The starting design is an antibody Fv modelled against General transcription and DNA repair factor IIH subunit TFB5 from Eurotiomycetidae. Nothing is measured in a lab: structures and outcomes alike are computed predictions.

Target sequence: MPRAVRGVLIECDPSVKAIILKYDEERHDYIVEDLDDDRHLVIKESQLQNLKARLGKELDDKVMQPDESESE

Starting design: VH: QVQLQQPGAELVKPGASVKLSCKASGYTSDSDSAHWVKQRPGRGLEWIGRIGAVLGYTKYNEKFKSKATLTVDKPSSTAYMQLSSLTSEDSAVYYCARKNWRPPRALEYWGQGTTVTVSS VL: QAVVTQESALTTSPGETVTLTCRSSTGAVTTSNEANWVQEKPDHLFTGLIGGTSNRVPGVPARFSGSLIGNKAALTITGAQTEDEAIYFCALRIDGDLVFGGGTKLTVL

Co-folded model of the target and the binder:
Amino acid sequence: MPRAVRGVLIECDPSVKAIILKYDEERHDYIVEDLDDDRHLVIKESQLQNLKARLGKELDDKVMQPDESESE
Amino acid sequence: QVQLQQPGAELVKPGASVKLSCKASGYTSDSDSAHWVKQRPGRGLEWIGRIGAVLGYTKYNEKFKSKATLTVDKPSSTAYMQLSSLTSEDSAVYYCARKNWRPPRALEYWGQGTTVTVSS
Amino acid sequence: QAVVTQESALTTSPGETVTLTCRSSTGAVTTSNEANWVQEKPDHLFTGLIGGTSNRVPGVPARFSGSLIGNKAALTITGAQTEDEAIYFCALRIDGDLVFGGGTKLTVL
């Protein structure tokens, strides 16, 4: 019997959505559907915790390491 | 090649409803959404809304929220738009298009449009 | 209500470079607006050219490119051809809606 893909609708800031879209470009691991807007994505339920951890680590790295604020 | 098939014309009476179809054939992607666009002479293109091909999430232009209802039938690769309570303002050509929400993020494939004529 | 504005008409010649622009009433166009460019040829023949500001649809000739120029989205045709005579629509994502411009009629003489 085929296995259904379960998705979780999330709402997030546009900047966070852009980060998730960038992550997903690597292997298409996270996103079931982009709603074609600024603030919503449907995330694979099985990947939600991995995504949260990855986002958390990236945001902690920027806060914990004073960022020199790069051009580009 | 991907083709989007729409009926050429629908003649309908004021106050009635019509359900327009858009059948995809050829290769399609899990990252496609169906978009519906209205074209009237001299009025350009108006976006009505979109529906995701996998989960059926919709987003509507607020202007059309009470006029249009979008659905999909995944087994037949067919998207539908129902227009309700038809008036002469609904006489137009209605296009479906498929937009990939992954790159190229483009309205890549278009149907030939259905001409809806609402006449008394 | 957001309004997207394009030149109503432009004329060019075969071999010339022409740039069509797309402006938003809500502010500067950025990559978050995910500009789309669509070509309409006679008898309602619509073809997608560009999405996501600059991503060319596979199979679209390389002479078509998308970019941001100043505060606008731009479609540049480098070395226009007679078959490029068409109406070109841009569409911008604004507050989650897709908003079309009025279209630019390109004449190639």

Numbering runs sequentially along each chain, and binder residues are marked VH or VL. The Fv sits on the target's Ile31 to Asp38, an acidic stretch of strand and loop. VH Ser33, Arg50 and Lys99 converge on target Asp36, while VH Leu55, Tyr57 and Trp101 lie against the strand. At either end, VH Arg102 pairs with target Asp24 and VL Arg93 with target Asp38.

## Variant 1: VH 55 and 101, VL 34

Problem: What happens with valine in place of VH Leu55, phenylalanine in place of VH Trp101 and tyrosine in place of VL Glu34?

Solution: The modelled interface improves, and all three mutations carry forward. In CDR-H2, VH Val55 gives up leucine's contacts with target Val32 and Val42 to rest on Glu33, which gains backbone hydrogen bonds from VH Val55 and Gly56. VH Phe101 still covers target Ile31 to Asp34, and VL Tyr34 grazes the target helix. A closer CDR-H2 fit may help, though no mutation is isolated.

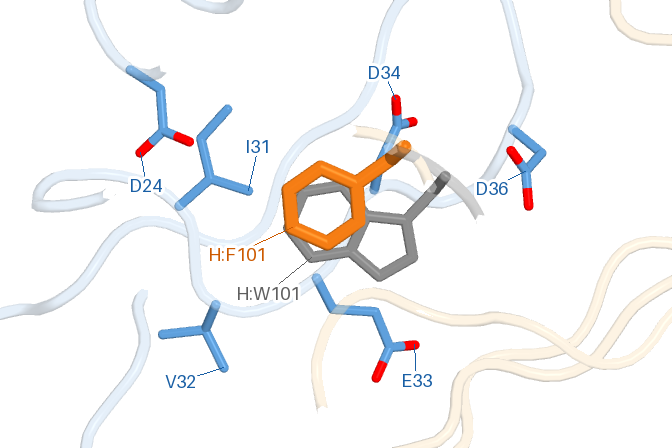
Phenylalanine (orange) in place of VH Trp101 (gray), with target residues including Ile31 to Asp34 (blue). In every panel, a dashed line is a polar contact in that particular model; some don't hold up in repeat predictions, and the text doesn't count them.

## Variant 2: VH 102, VL 95

Problem: How does the design fare with isoleucine in place of VH Arg102 and tyrosine in place of VL Asp95?

Solution: The pair is expected to reduce affinity. At the CDR-H3 tip, isoleucine still touches target His28 but loses arginine's salt bridge to Asp24 and hydrogen bonds to the His28 and Ile31 backbone. Removing the VL Asp95 charge near target Asp38 apparently cannot compensate.

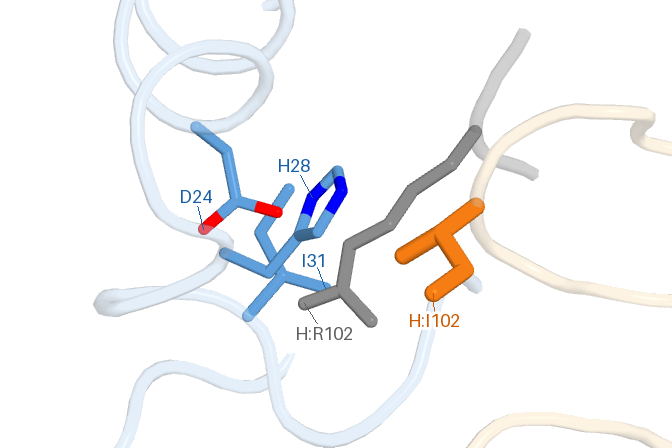
Isoleucine in place of VH Arg102, with target Asp24, His28 and Ile31.

## Variant 3: VH 53 and 54

Problem: What follows from isoleucine in place of VH Ala53 and alanine in place of VH Val54?

Solution: These mutations are expected to enhance affinity, and both join the best design so far. The contacts do not explain why: VH 53 still brushes target Glu33, VH 54 still rests on Val32, and VH His35 actually loses its hold on target Asp36.

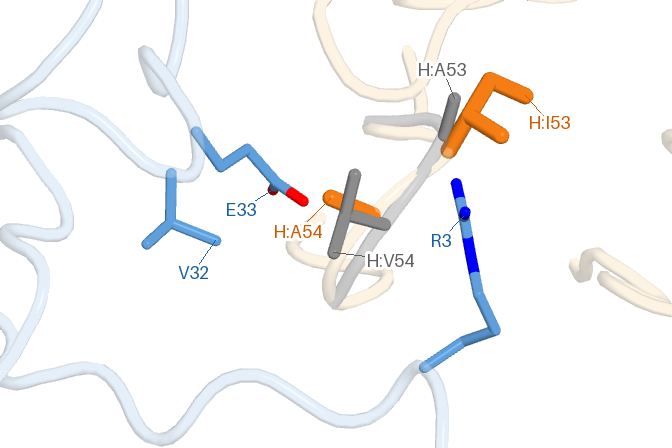
Isoleucine and alanine in place of VH Ala53 and Val54, with target Val32 and Glu33.

## Variant 4: VH 101 and 102, VL 95

Problem: What about leucine in place of VH Phe101, asparagine in place of VH Arg102 and serine in place of VL Asp95?

Solution: The modelled interface deteriorates. Leucine reaches only target Ile31 and Asp34, where the flat ring spanned the strand. Asparagine hydrogen-bonds to target His28 but has no charge to offer Asp24, and serine just skims Asp38. Both CDR-H3 losses plausibly contribute.

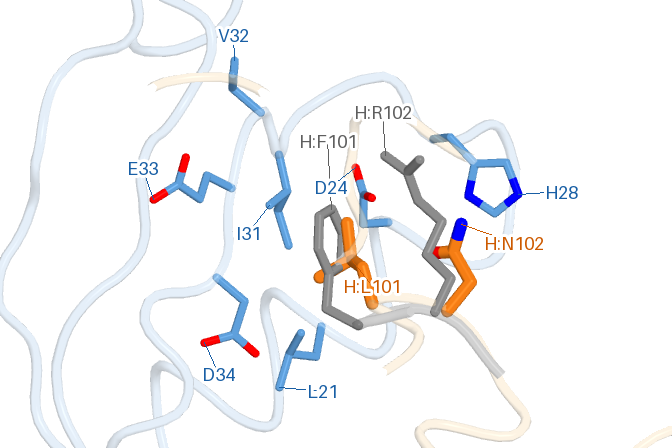
Leucine and asparagine in place of VH Phe101 and Arg102, with target Asp24, His28 and Ile31 to Asp34.

## Variant 5: VH 55 and 101

Problem: What do methionine in place of VH Val55 and tryptophan in place of VH Phe101 do?

Solution: Predicted affinity falls. Tryptophan keeps the ring contacts and adds a hydrogen bond to the target's Val32 backbone. Methionine, however, lies on target Val32, as leucine did, and VH 55 and 56 lose their backbone bonds to target Glu33. A long side chain may hold CDR-H2 off the strand.

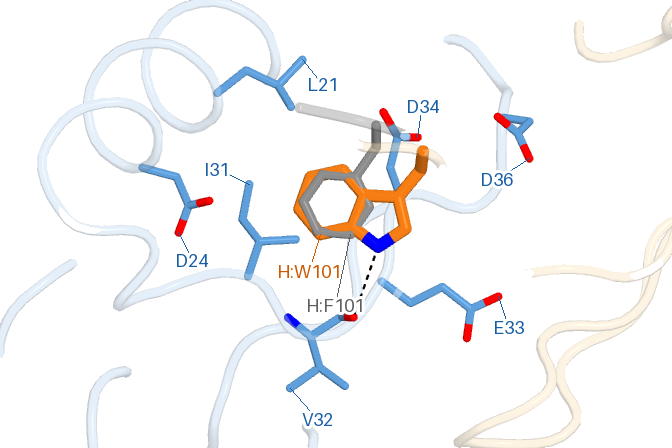
Tryptophan in place of VH Phe101, with target Ile31 to Asp34.

## Variant 6: VH 50, 99 and 101

Problem: What results from threonine in place of VH Arg50, leucine in place of VH Lys99 and tryptophan in place of VH Phe101?

Solution: The modelled interface deteriorates sharply, leaving no reliable pose. Two positive partners of target Asp36 vanish together, and VH Arg50 also paired with target Glu33. Those unmatched acids are a likelier cause than tryptophan, which earlier designs accommodate.

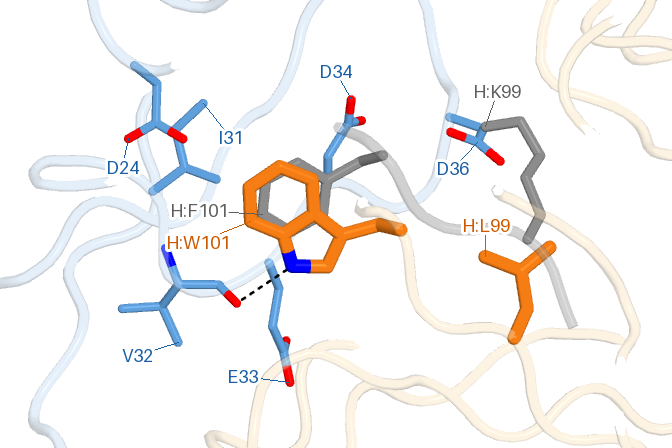
Leucine and tryptophan in place of VH Lys99 and Phe101, with target Ile31 to Asp34 and Asp36.

## Variant 7: VH 50, 57 and 102

Problem: How about leucine in place of VH Arg50, histidine in place of VH Tyr57 and serine in place of VH Arg102?

Solution: A large drop in affinity is expected, and the Fv cannot be placed with confidence. Neither leucine nor serine can form the arginines' salt bridges. Histidine is also smaller and more polar than the tyrosine that covered target Leu9, Leu35 and Val42. Any of these could matter.

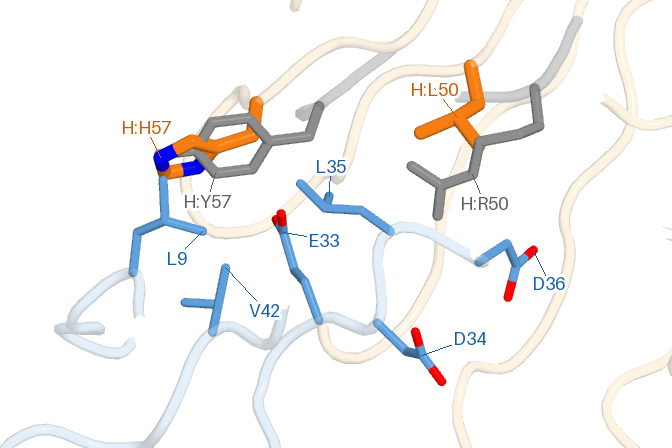
Leucine and histidine in place of VH Arg50 and Tyr57, with target Leu9, Glu33 to Asp36 and Val42.

## Variant 8: VH 33, VL 34 and 96

Problem: What comes of leucine in place of VH Ser33, isoleucine in place of VL Tyr34 and serine in place of VL Gly96?

Solution: The modelled interface becomes much worse. In CDR-H1, serine's hydrogen bond to target Asp36 gives way to leucine pressing on Leu35 and Asp36, and VH Arg50 loses its salt bridge there. The VL replacements make only glancing contacts. Nonpolar bulk probably disrupts the polar cluster around this aspartate.

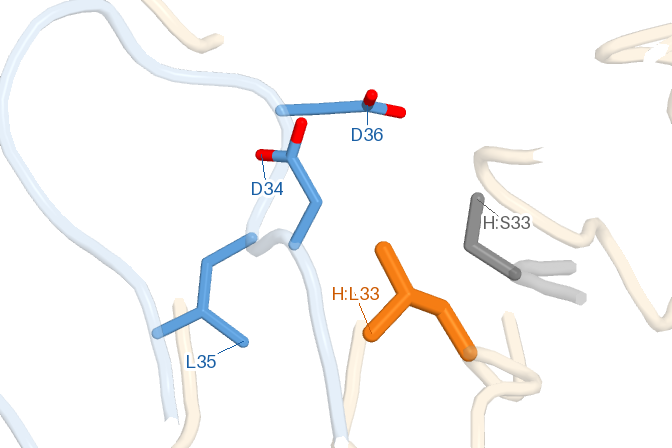
Leucine in place of VH Ser33, with target Asp34, Leu35 and Asp36.

## Variant 9: VH 52, 56 and 102

Problem: What is the effect of lysine in place of VH Gly52, alanine in place of VH Gly56 and aspartate in place of VH Arg102?

Solution: Predicted affinity drops steeply, and no dependable pose emerges. Both glycines lay beside target Glu33, where side chains may crowd the backbone pairing. Aspartate would also put a negative charge where arginine met target Asp24.

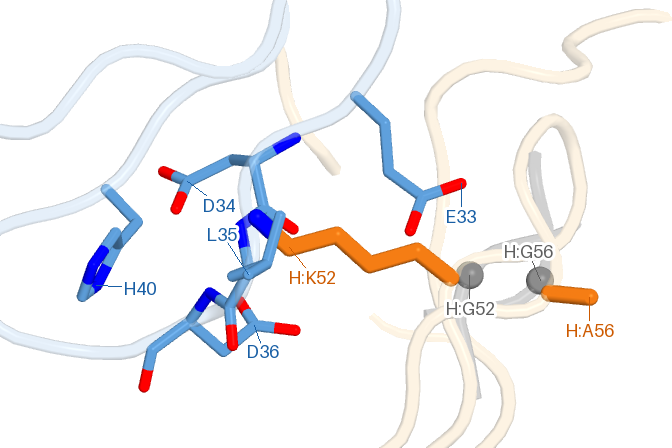
Lysine and alanine in place of VH Gly52 and Gly56, laid onto the earlier pose, with target Glu33 to Asp36.

## Variant 10: VH 50, 59 and 101

Problem: Where do serine in place of VH Arg50, proline in place of VH Lys59 and leucine in place of VH Phe101 lead?

Solution: The modelled interface deteriorates badly, and the pose is uncertain. Serine cannot reproduce arginine's bridges to target Glu33 and Asp36, and leucine removes the ring over the strand. VH Lys59 hardly met the target, but proline could distort the backbone there.

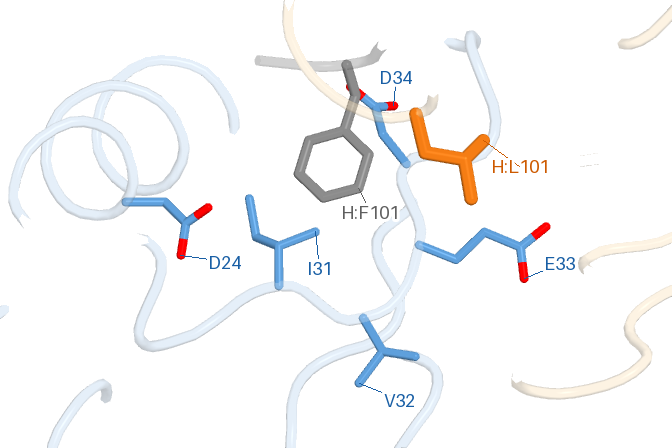
Leucine in place of VH Phe101, with target Asp24 and Ile31 to Asp34.

## Variant 11: VH 105, VL 34 and 93

Problem: What changes with phenylalanine in place of VH Arg105, phenylalanine in place of VL Tyr34 and lysine in place of VL Arg93?

Solution: The mutations are expected to reduce affinity greatly, with no trustworthy pose. Phenylalanine cannot keep the VH Arg105 salt bridge to target Glu25. In CDR-L3, lysine retains the charge but may lack arginine's ability to engage both target Asp38 and the Asp37 backbone. VL Tyr34 had only brushed target Leu21.

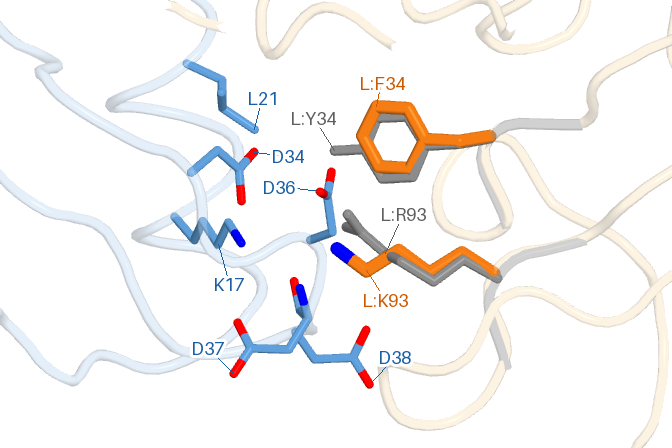
Phenylalanine and lysine in place of VL Tyr34 and Arg93, laid onto the earlier pose, with target Leu21 and Asp36 to Asp38.

## Variant 12: VL 34 and 96

Problem: What if phenylalanine goes in place of both VL Tyr34 and VL Gly96?

Solution: The modelled interface deteriorates severely, and the binder finds no convincing position. The glycine skirted target Asp36 to Asp38, where a large nonpolar ring may not fit. The tyrosine hydroxyl could also matter, although its slight contact does not show how.

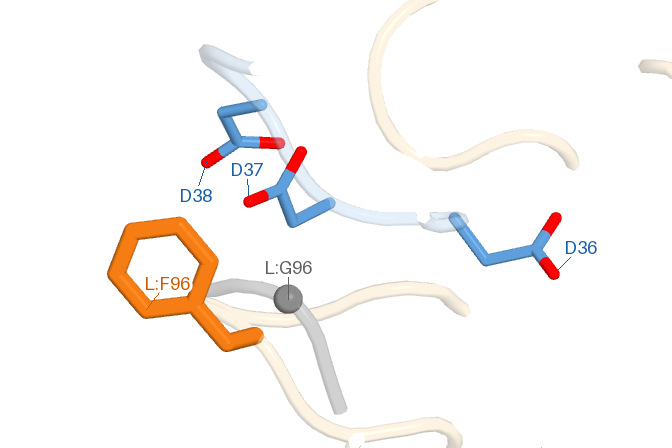
Phenylalanine in place of VL Gly96, laid onto the earlier pose, with target Asp36 to Asp38.

## Variant 13: VH 50 and 56, VL 95

Problem: How do tyrosine in place of VH Arg50, arginine in place of VH Gly56 and proline in place of VL Asp95 play out?

Solution: Much weaker binding is predicted, without a reliable pose. Tyrosine has no charge for target Asp36, and the new arginine, at a glycine whose backbone bonded to target Glu33, apparently cannot substitute. Proline may also reshape CDR-L3.

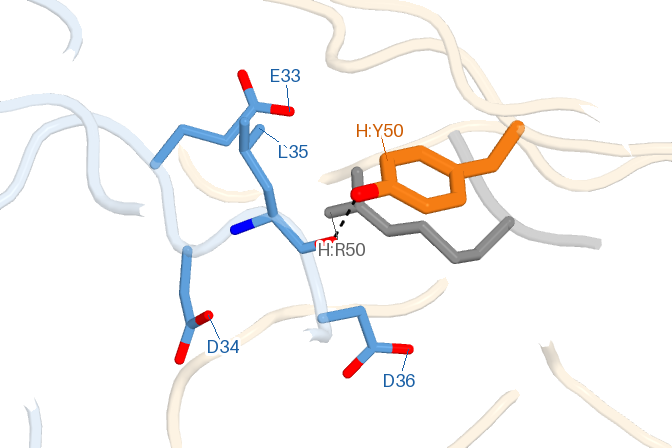
Tyrosine in place of VH Arg50, with target Glu33 to Asp36.

## Variant 14: VH 101, VL 93

Problem: What happens when asparagine goes in place of both VH Phe101 and VL Arg93?

Solution: Expected affinity declines, and the pose shifts. VH Asn101 touches only target Asp34. VL Asn93 bonds to the target's Asp36 backbone but gives up the salt bridge to Asp38. Small neutral side chains seem to replace neither the ring's coverage nor the charge.

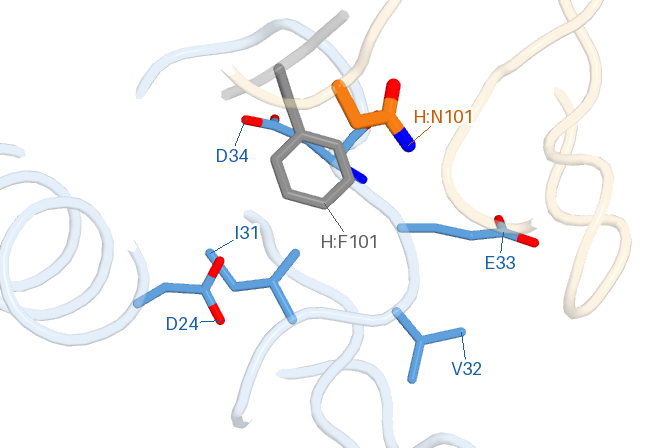
Asparagine in place of VH Phe101, with target Ile31 to Asp34.

## Variant 15: VH 30, 32 and 99

Problem: What do threonine in place of VH Asp30, tyrosine in place of VH Asp32 and arginine in place of VH Lys99 bring?

Solution: The modelled interface improves greatly, and all three mutations are kept. Arginine preserves the salt bridge to target Asp36, which gains hydrogen bonds from VH His35 and, through its backbone, VL Arg93. VH 30 and 32 still make little or no contact, but shedding two negative charges may suit this acidic surface. Their separate contributions are unknown.

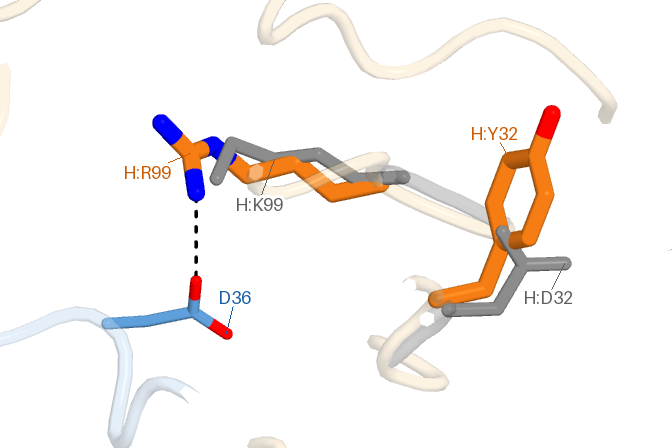
Tyrosine and arginine in place of VH Asp32 and Lys99, with target Asp36.

## What the target wants

The best design overall combines variants 1, 3 and 15, with a confidently modelled interface and far better predicted affinity than the start.

Final design: VH: QVQLQQPGAELVKPGASVKLSCKASGYTSTSYSAHWVKQRPGRGLEWIGRIGIAVGYTKYNEKFKSKATLTVDKPSSTAYMQLSSLTSEDSAVYYCARRNFRPPRALEYWGQGTTVTVSS VL: QAVVTQESALTTSPGETVTLTCRSSTGAVTTSNYANWVQEKPDHLFTGLIGGTSNRVPGVPARFSGSLIGNKAALTITGAQTEDEAIYFCALRIDGDLVFGGGTKLTVL

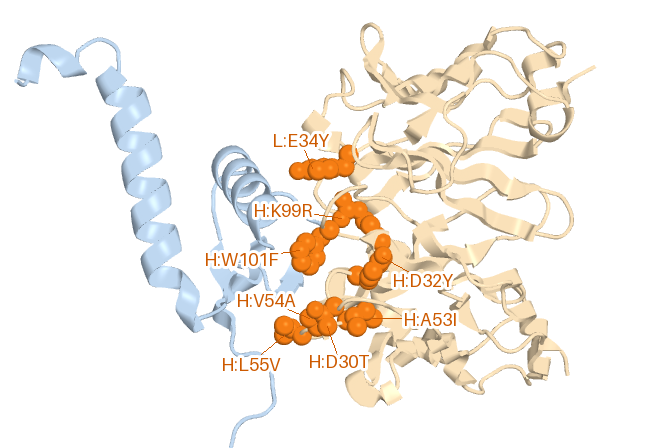
The final complex, with the target pale blue, the binder pale orange and side chains that differ from the start as orange spheres.

The predictions favor surrounding target Asp36 with positive and hydrogen-bonding side chains: VH Arg50, Arg99, Ser33 and His35. Further arginines at VH 102, VH 105 and VL 93 meet target Asp24, Glu25 and Asp38. Along the strand, they favor phenylalanine at VH 101, tyrosine at VH 57 and a compact VH Ala54, Val55 and Gly56, whose backbone bonds to target Glu33.

They disfavor replacing those arginines, putting nonpolar bulk beside target Asp36, losing the ring at VH 101, replacing VL Tyr34 or enlarging the glycines at VH 52, VH 56 and VL 96. Because every variant combines mutations, these preferences remain inferences from groups of changes.